Interviewer: The target is a cold shock domain-containing protein from Actinomycetes: MPARGGEGVVARYDADRGFGFITPDAGGDDLFLHVSVIVGSESLEKGDRVRYKVRQSDRGPQADRVERL

The starting nanobody, numbered sequentially along its chain, is: QVQLQESGGGLVQPGGSLRLSCAASGFDFVLLTMGWFRQAPGKEREFVAASSFVRGTTNYADSVKGRFTISTDNAKNTVYLQMNSLNSGDTAVYYCAALDVWRKGTSDSGRYSYWGQGTQVTVSS

Backbone model:
């Protein structure tokens, strides 16, 4: 099955600019996330474990529906 | 799309200095890893330096450490390469390149999606 989601660790989170990156457990490039795709009200921090879906964009795959574990 | 334009190349004596500039447009500059590569005639393109403002990292090829400094002016969307103590081995066309900051492999030229046209640096004895 093509990967449409997974788990990973927040590699960077910039609350002021409203974005972050997830390092997938499966490896490869990090995934960009915008704060609007975070499920729930809590902010993220570097080192948080998350579950996510993958959304395709014109800049390649990005994180969607990001949930802190 | 990202557009890159290098400037500042030229002829310099051994031991001299040059500062290269690369103006970027067409994307949020702070979300790019900016890299410098160079290619001498008959050789493969080689990594020189890279900077990622958002990640807070800089990396240099061993052959230029201590002599070259990469820096940025985010307000001008410009990356610089200050080259000091130049020698004949630094003669090459220098290319500015950009990579989305979430992508890895910043010293691998094959990972970079956007390239300038290059600027010639010649160190003559």
């Amino acid at each position: 099955m093509p990967a449409r989601g997974g788990e990973g660790v927040v590699a960077r989170y910039d609350a002021d600019r409203g974005f972050g990156f997830i390092t997938p457990d499966a490896g490869g490039d990090d995934l960009f996330l915008h704060v609007s795709v975070i499920v729930g009200s809590e902010s993220l921090e570097k080192g948080d474990r998350v579950r996510y879906k993958v959304r395709q964009s014109d800049r390649g795959p990005q994180a969607d529906r990001v949930e802190r574990l | 799309q990202v557009q890159l334009q290098e400037s500042g190349g030229g002829l310099v004596q051994p031991g001299g200095s040059l500062r290269l500039s690369c103006a970027a447009s067409g994307f949020d500059f702070v979300l790019l890893t900016m890299g410098w590569f160079r290619q001498a005639p008959g050789k493969e393109r080689e990594f020189v330096a890279a900077s990622s403002f958002v990640r807070g990292t800089t990396n240099y090829a061993d052959s230029v450490k201590g002599r070259f400094t990469i820096s940025t002016d985010n307000a001008k969307n410009t990356v610089y390469l200050q080259m000091n103590s130049l020698n004949s081995g630094d003669t090459a066309v220098y290319y500015c390149a950009a990579l989305d900051v979430w992508r890895k492999g910043t010293s691998d030229s094959g990972r970079y999606s956007y390239w300038g046209q290059g600027t010639q640096v010649t160190v003559s004895s």

Every structure and binding outcome here is computed rather than measured.

Is it true that Asp100Lys, in the nanobody's CDR3, would leave predicted binding unaffected?

Designer: No, it would drop sharply. Asp100 forms a salt bridge with the target's Arg59, and with lysine no reliable complex emerges. Bringing two positive charges together probably replaces attraction with repulsion.

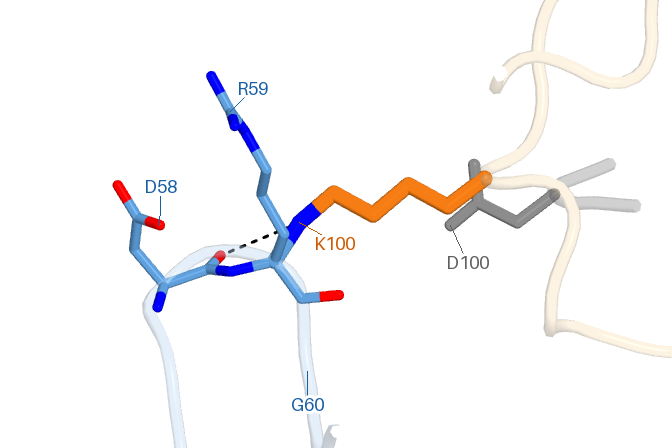
Asp100Lys beside target Asp58, Arg59 and Gly60, with the old side chain gray, the new one orange and target residues blue. Each close-up shows one of several predicted models, with close polar atoms joined by dashes; some don't hold up in repeat predictions, and the text doesn't count them.

Interviewer: Before I order Trp102Tyr, also in CDR3, is it expected to hurt binding?

Designer: Yes, predicted binding suffers badly. Trp102 rests against target Phe21, Asp30, Phe32 and Arg59, and makes a backbone-to-backbone hydrogen bond with Asp30. The tyrosine variant finds no convincing placement, perhaps because one ring cannot cover that surface.

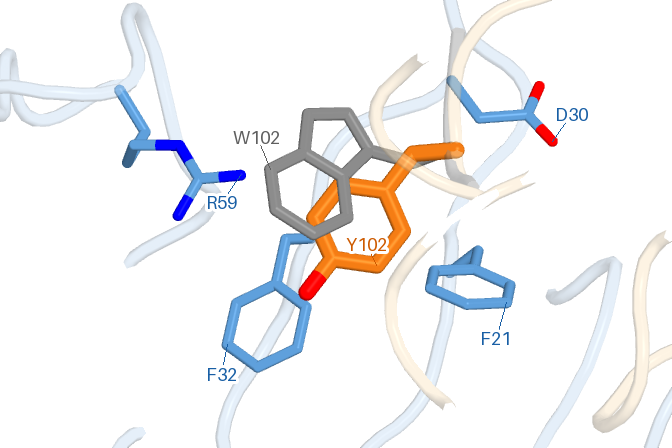
Trp102Tyr laid onto the earlier design's pose, with target Phe21, Asp30, Phe32 and Arg59.

Interviewer: Would Val101Ala, next door, count as affinity-maturing in the predictions?

Designer: Yes, it matures predicted affinity and becomes the best design so far. Both residues touch target Phe21, so the contacts alone don't explain it. A smaller side chain may let the loop sit more comfortably.

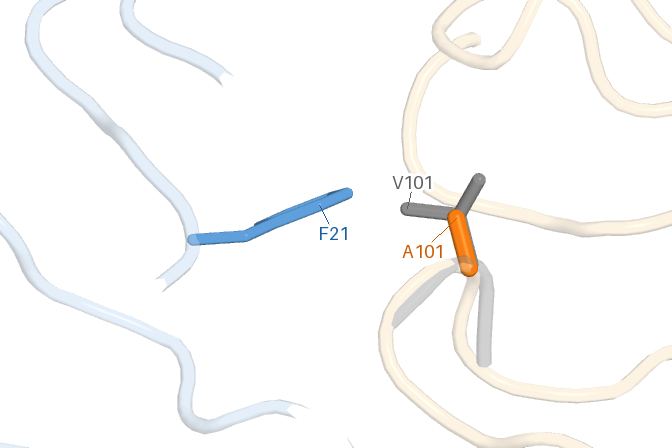
Val101Ala next to target Phe21.

Interviewer: Does Val54Phe, in CDR2, improve modelled binding?

Designer: No, it is neither better nor worse, so valine stays. Both lie against target Phe19 and Phe21 and hydrogen-bond to Arg12 through their backbone. Phenylalanine also presses against Arg12, Tyr13, Asp14 and Gly20, with no evident benefit.

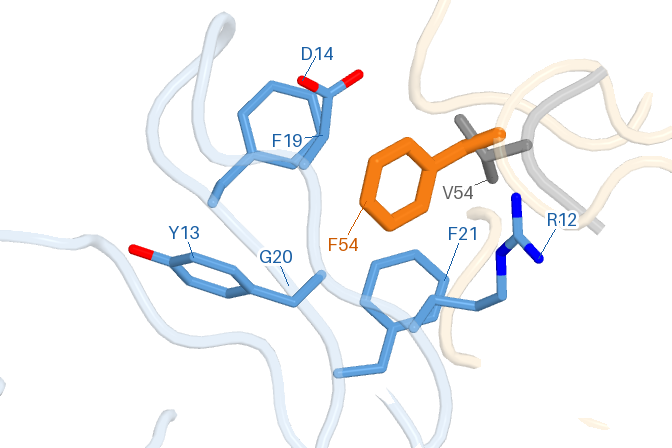
Val54Phe with target Arg12, Tyr13, Asp14, Phe19, Gly20 and Phe21.

Interviewer: What is your estimate for Arg103Lys in CDR3: does it strengthen, weaken or preserve binding?

Designer: It preserves it, by this prediction. Lysine loses the salt bridge to target Asp29 but still touches that residue and hydrogen-bonds to Arg59's backbone. The nanobody's Lys104 now leans on Asp29 too, which may compensate. Arginine is retained.

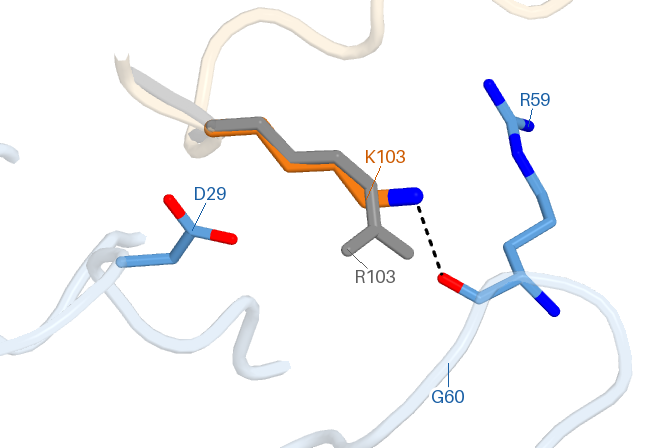
Arg103Lys with target Asp29, Arg59 and Gly60.

Interviewer: Compare Leu31Gln, in CDR1, with the best design so far: which is predicted to bind more tightly?

Designer: The best design so far. Both side chains meet target Phe19, but a polar amide is probably a poorer partner for that ring than hydrophobic leucine.

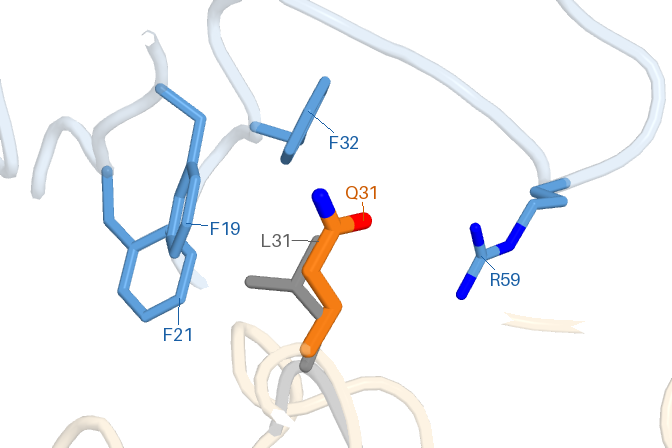
Leu31Gln with target Phe19, Phe21, Phe32 and Arg59.

Interviewer: Would Arg111Glu, in CDR3, leave computed binding untouched?

Designer: No, it would fall steeply. Arg111 pairs with target Asp29, whereas glutamate yields no dependable binding pose. The change removes a salt bridge and probably adds repulsion.

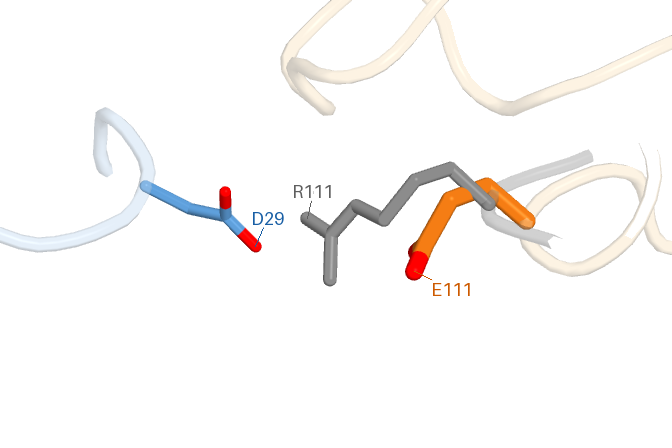
Arg111Glu near target Asp29.

Interviewer: Before Leu31Trp goes on the order sheet, do the predictions say it hurts binding?

Designer: Yes, severely. Leucine touches target Phe19, while tryptophan also reaches Asp14, Arg17 and Phe21. Its bulk may disturb the fit despite the wider contact. Alongside the glutamine result, this suggests a preference for a medium-sized hydrophobic residue.

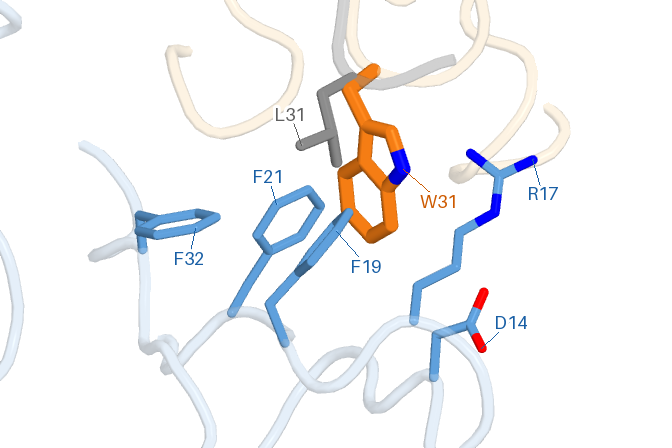
Leu31Trp with target Asp14, Arg17, Phe19, Phe21 and Phe32.

Interviewer: Would Tyr114Asp, in CDR3, be expected to mature affinity?

Designer: Yes, predicted affinity rises, and this becomes the best design so far, carrying Ala101 with it. Tyr114 hydrogen-bonds to target Arg59, while aspartate makes no lasting contact with the target, so the contacts don't account for the gain. A negative charge near Arg59 might help at a distance.

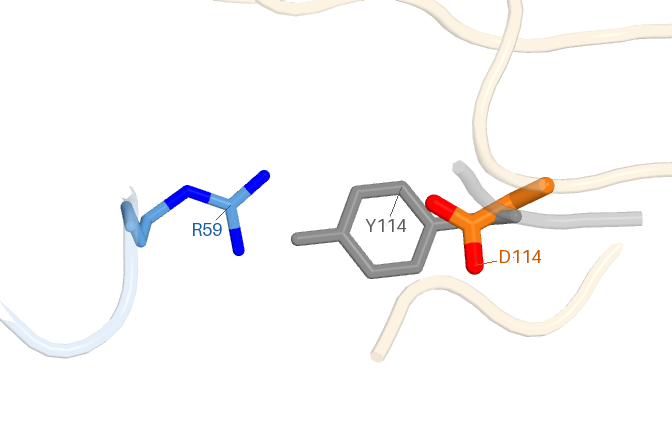
Tyr114Asp near target Arg59.

Interviewer: Is Arg111Leu an improvement in predicted binding?

Designer: No, a large regression. The salt bridge with target Asp29 goes, and the complex becomes uncertain. Leucine is uncharged, so repulsion alone cannot explain this position's sensitivity; losing arginine seems costly in itself.

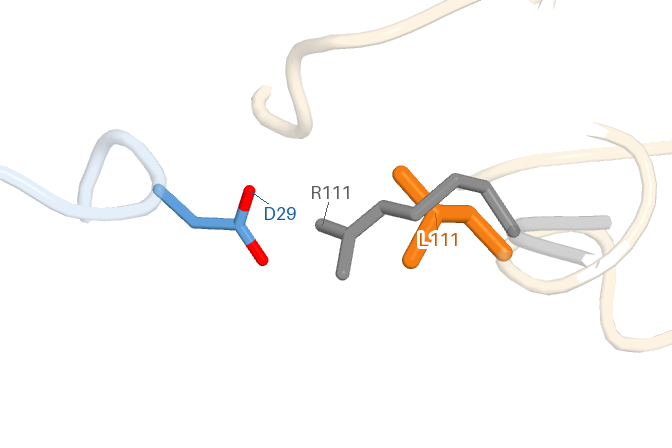
Arg111Leu near target Asp29.

Interviewer: By your best estimate, does Arg55Lys in CDR2 strengthen, weaken or preserve binding?

Designer: It weakens it, as modelled. Lysine stays against target Phe21 but loses the salt bridge to Asp30, even though the nanobody's Lys104 gains a hydrogen bond to target Gly28's backbone. Arginine's longer reach and flat, charged tip probably serve ring and acid together. Arg55 stays.

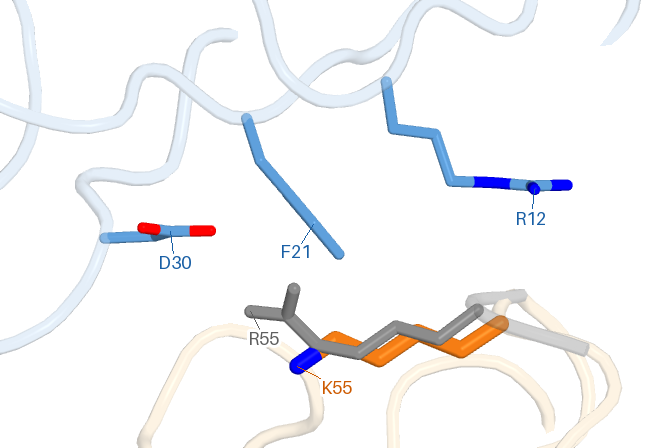
Arg55Lys with target Arg12, Phe21 and Asp30.

Interviewer: Which should bind more tightly in the predictions, the Ala101Val variant or the best design so far?

Designer: The best design so far, by a wide margin. Restoring valine, now with Asp114 present, keeps the contact with target Phe21. Again the contacts show no cause, though crowding by the branched side chain is plausible.

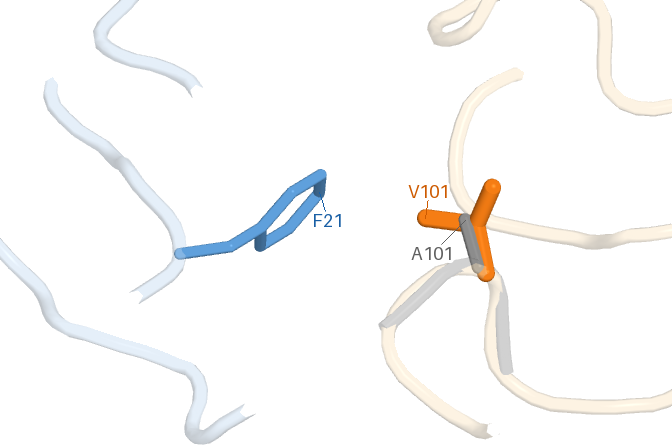
Ala101Val next to target Phe21.

Interviewer: Is it true that Arg111Ser would leave modelled binding unaffected?

Designer: No, it would drop a long way. Serine loses the bridge to target Asp29 and holds no persistent contact, although the nanobody's Lys104 picks up target Gly28's backbone. Acidic, hydrophobic and small polar replacements all fare badly, which points to arginine's charge and reach.

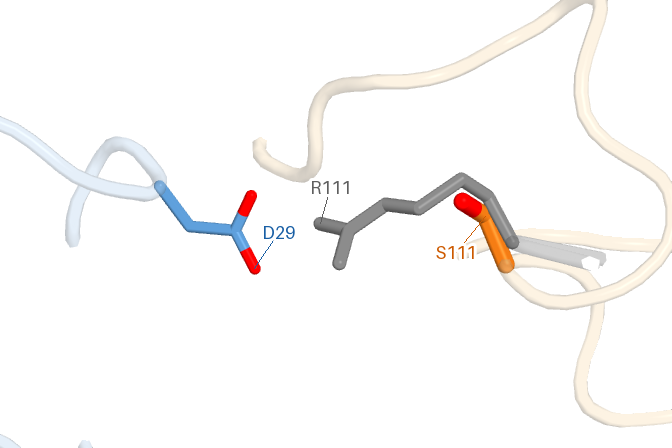
Arg111Ser near target Asp29.

Interviewer: If I order Lys104Arg, in CDR3, should I expect it to hurt binding?

Designer: No, it is predicted to be essentially neutral. Both residues form a salt bridge with target Asp30 and use their backbone to hydrogen-bond to Asp29. Arginine adds hydrogen bonds to Thr23 and Gly28's backbone without apparent gain, so lysine remains.

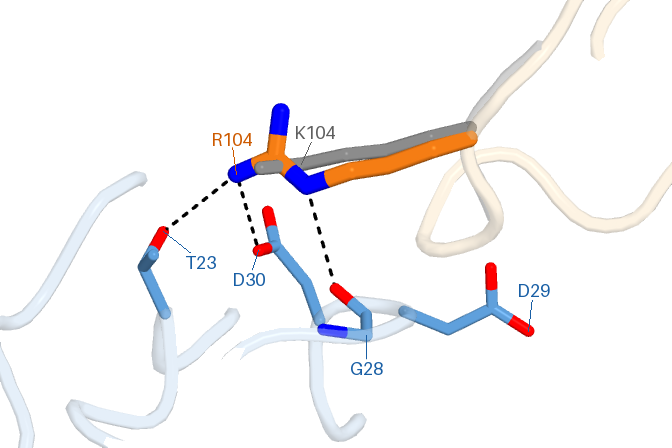
Lys104Arg with target Thr23, Gly28, Asp29 and Asp30.

Interviewer: Would Ala101Leu be considered affinity-maturing, as computed?

Designer: No, it greatly erodes predicted affinity. Alanine sits against target Phe21, while leucine leaves the nanobody without a trustworthy placement. Taken with valine, this suggests there is little room here.

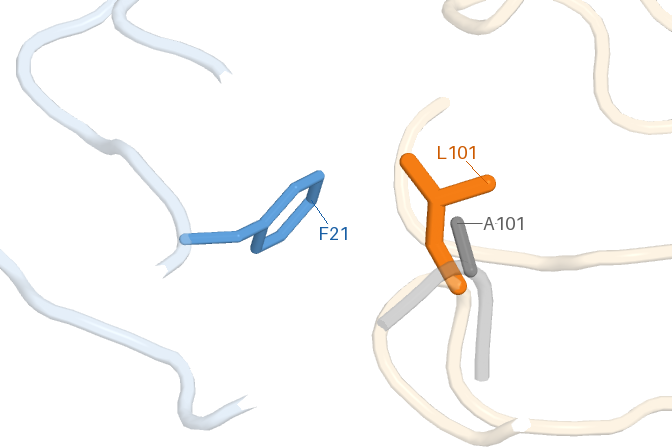
Ala101Leu next to target Phe21.

Interviewer: Does the Val54Asp variant represent better predicted binding?

Designer: No, a major regression. Aspartate only grazes target Arg12, losing the backbone hydrogen bond and the contacts with Phe19 and Phe21. The nanobody's Lys104 again reaches target Gly28's backbone. Since phenylalanine is tolerated, hydrophobic character seems to matter more here than size.

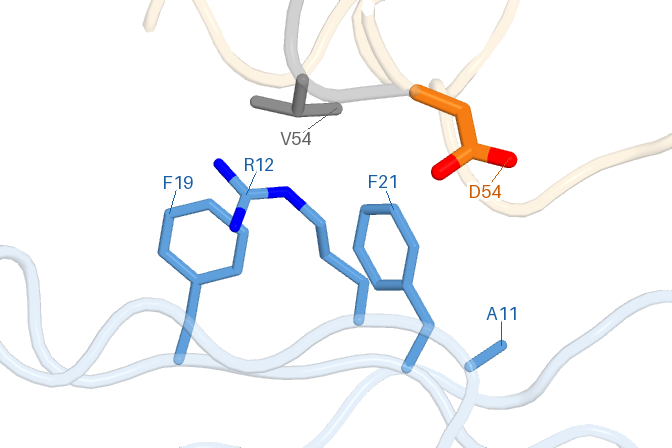
Val54Asp with target Ala11, Arg12, Phe19 and Phe21.

Interviewer: Would you estimate that Trp102Phe strengthens, weakens or preserves binding?

Designer: It weakens it greatly, by this prediction. Tryptophan covers target Phe21, Asp30 and Phe32 and pairs backbones with Asp30, but phenylalanine gives no credible pose. Like tyrosine, it lacks the broad double ring that this spot appears to need.

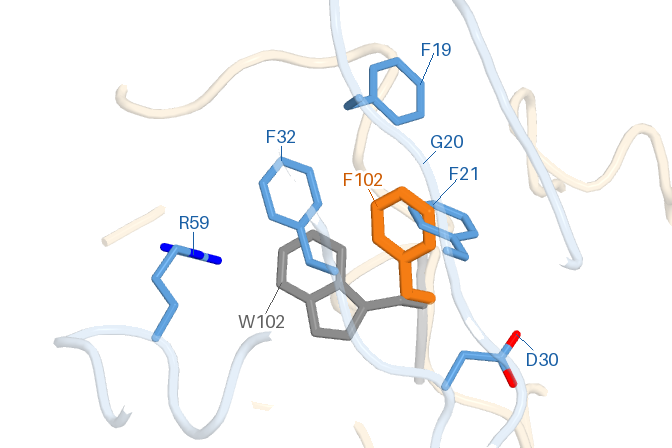
Trp102Phe laid onto the earlier design's pose, with target Phe19, Gly20, Phe21, Asp30, Phe32 and Arg59.

Interviewer: Which design is best overall?

Designer: The one carrying Val101Ala and Tyr114Asp. It is predicted to bind far better than the starting nanobody, though its modelled interface is only moderately certain. Its sequence is: QVQLQESGGGLVQPGGSLRLSCAASGFDFVLLTMGWFRQAPGKEREFVAASSFVRGTTNYADSVKGRFTISTDNAKNTVYLQMNSLNSGDTAVYYCAALDAWRKGTSDSGRYSDWGQGTQVTVSS

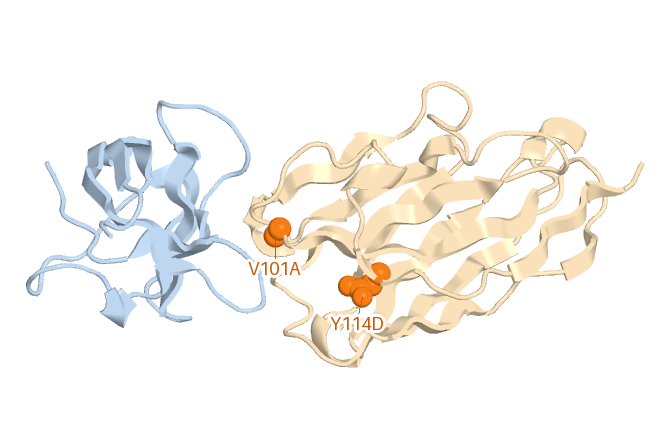
The whole final complex, with the target pale blue, the nanobody pale orange and the side chains that differ from the start as orange spheres.

Interviewer: What does this target want from a binder?

Designer: The predictions favor hydrophobic cover for the target's Phe19, Phe21 and Phe32. On the nanobody, that means tryptophan at 102, little alanine at 101, leucine at 31, and valine or phenylalanine at 54.

They also favor complementary charges around that patch. Nanobody Arg111 meets target Asp29, Arg55 meets Asp30, and Asp100 meets Arg59. Positions 103 and 104 accept either lysine or arginine, and aspartate is preferred to tyrosine at 114 despite having no stable contact.

They argue against reversing the charge at 100, replacing arginine at 55 or 111, shrinking the ring at 102, enlarging 101, or putting glutamine or tryptophan at 31 or an acid at 54. Extra contacts alone bring no predicted gain at 31, 54 or 104.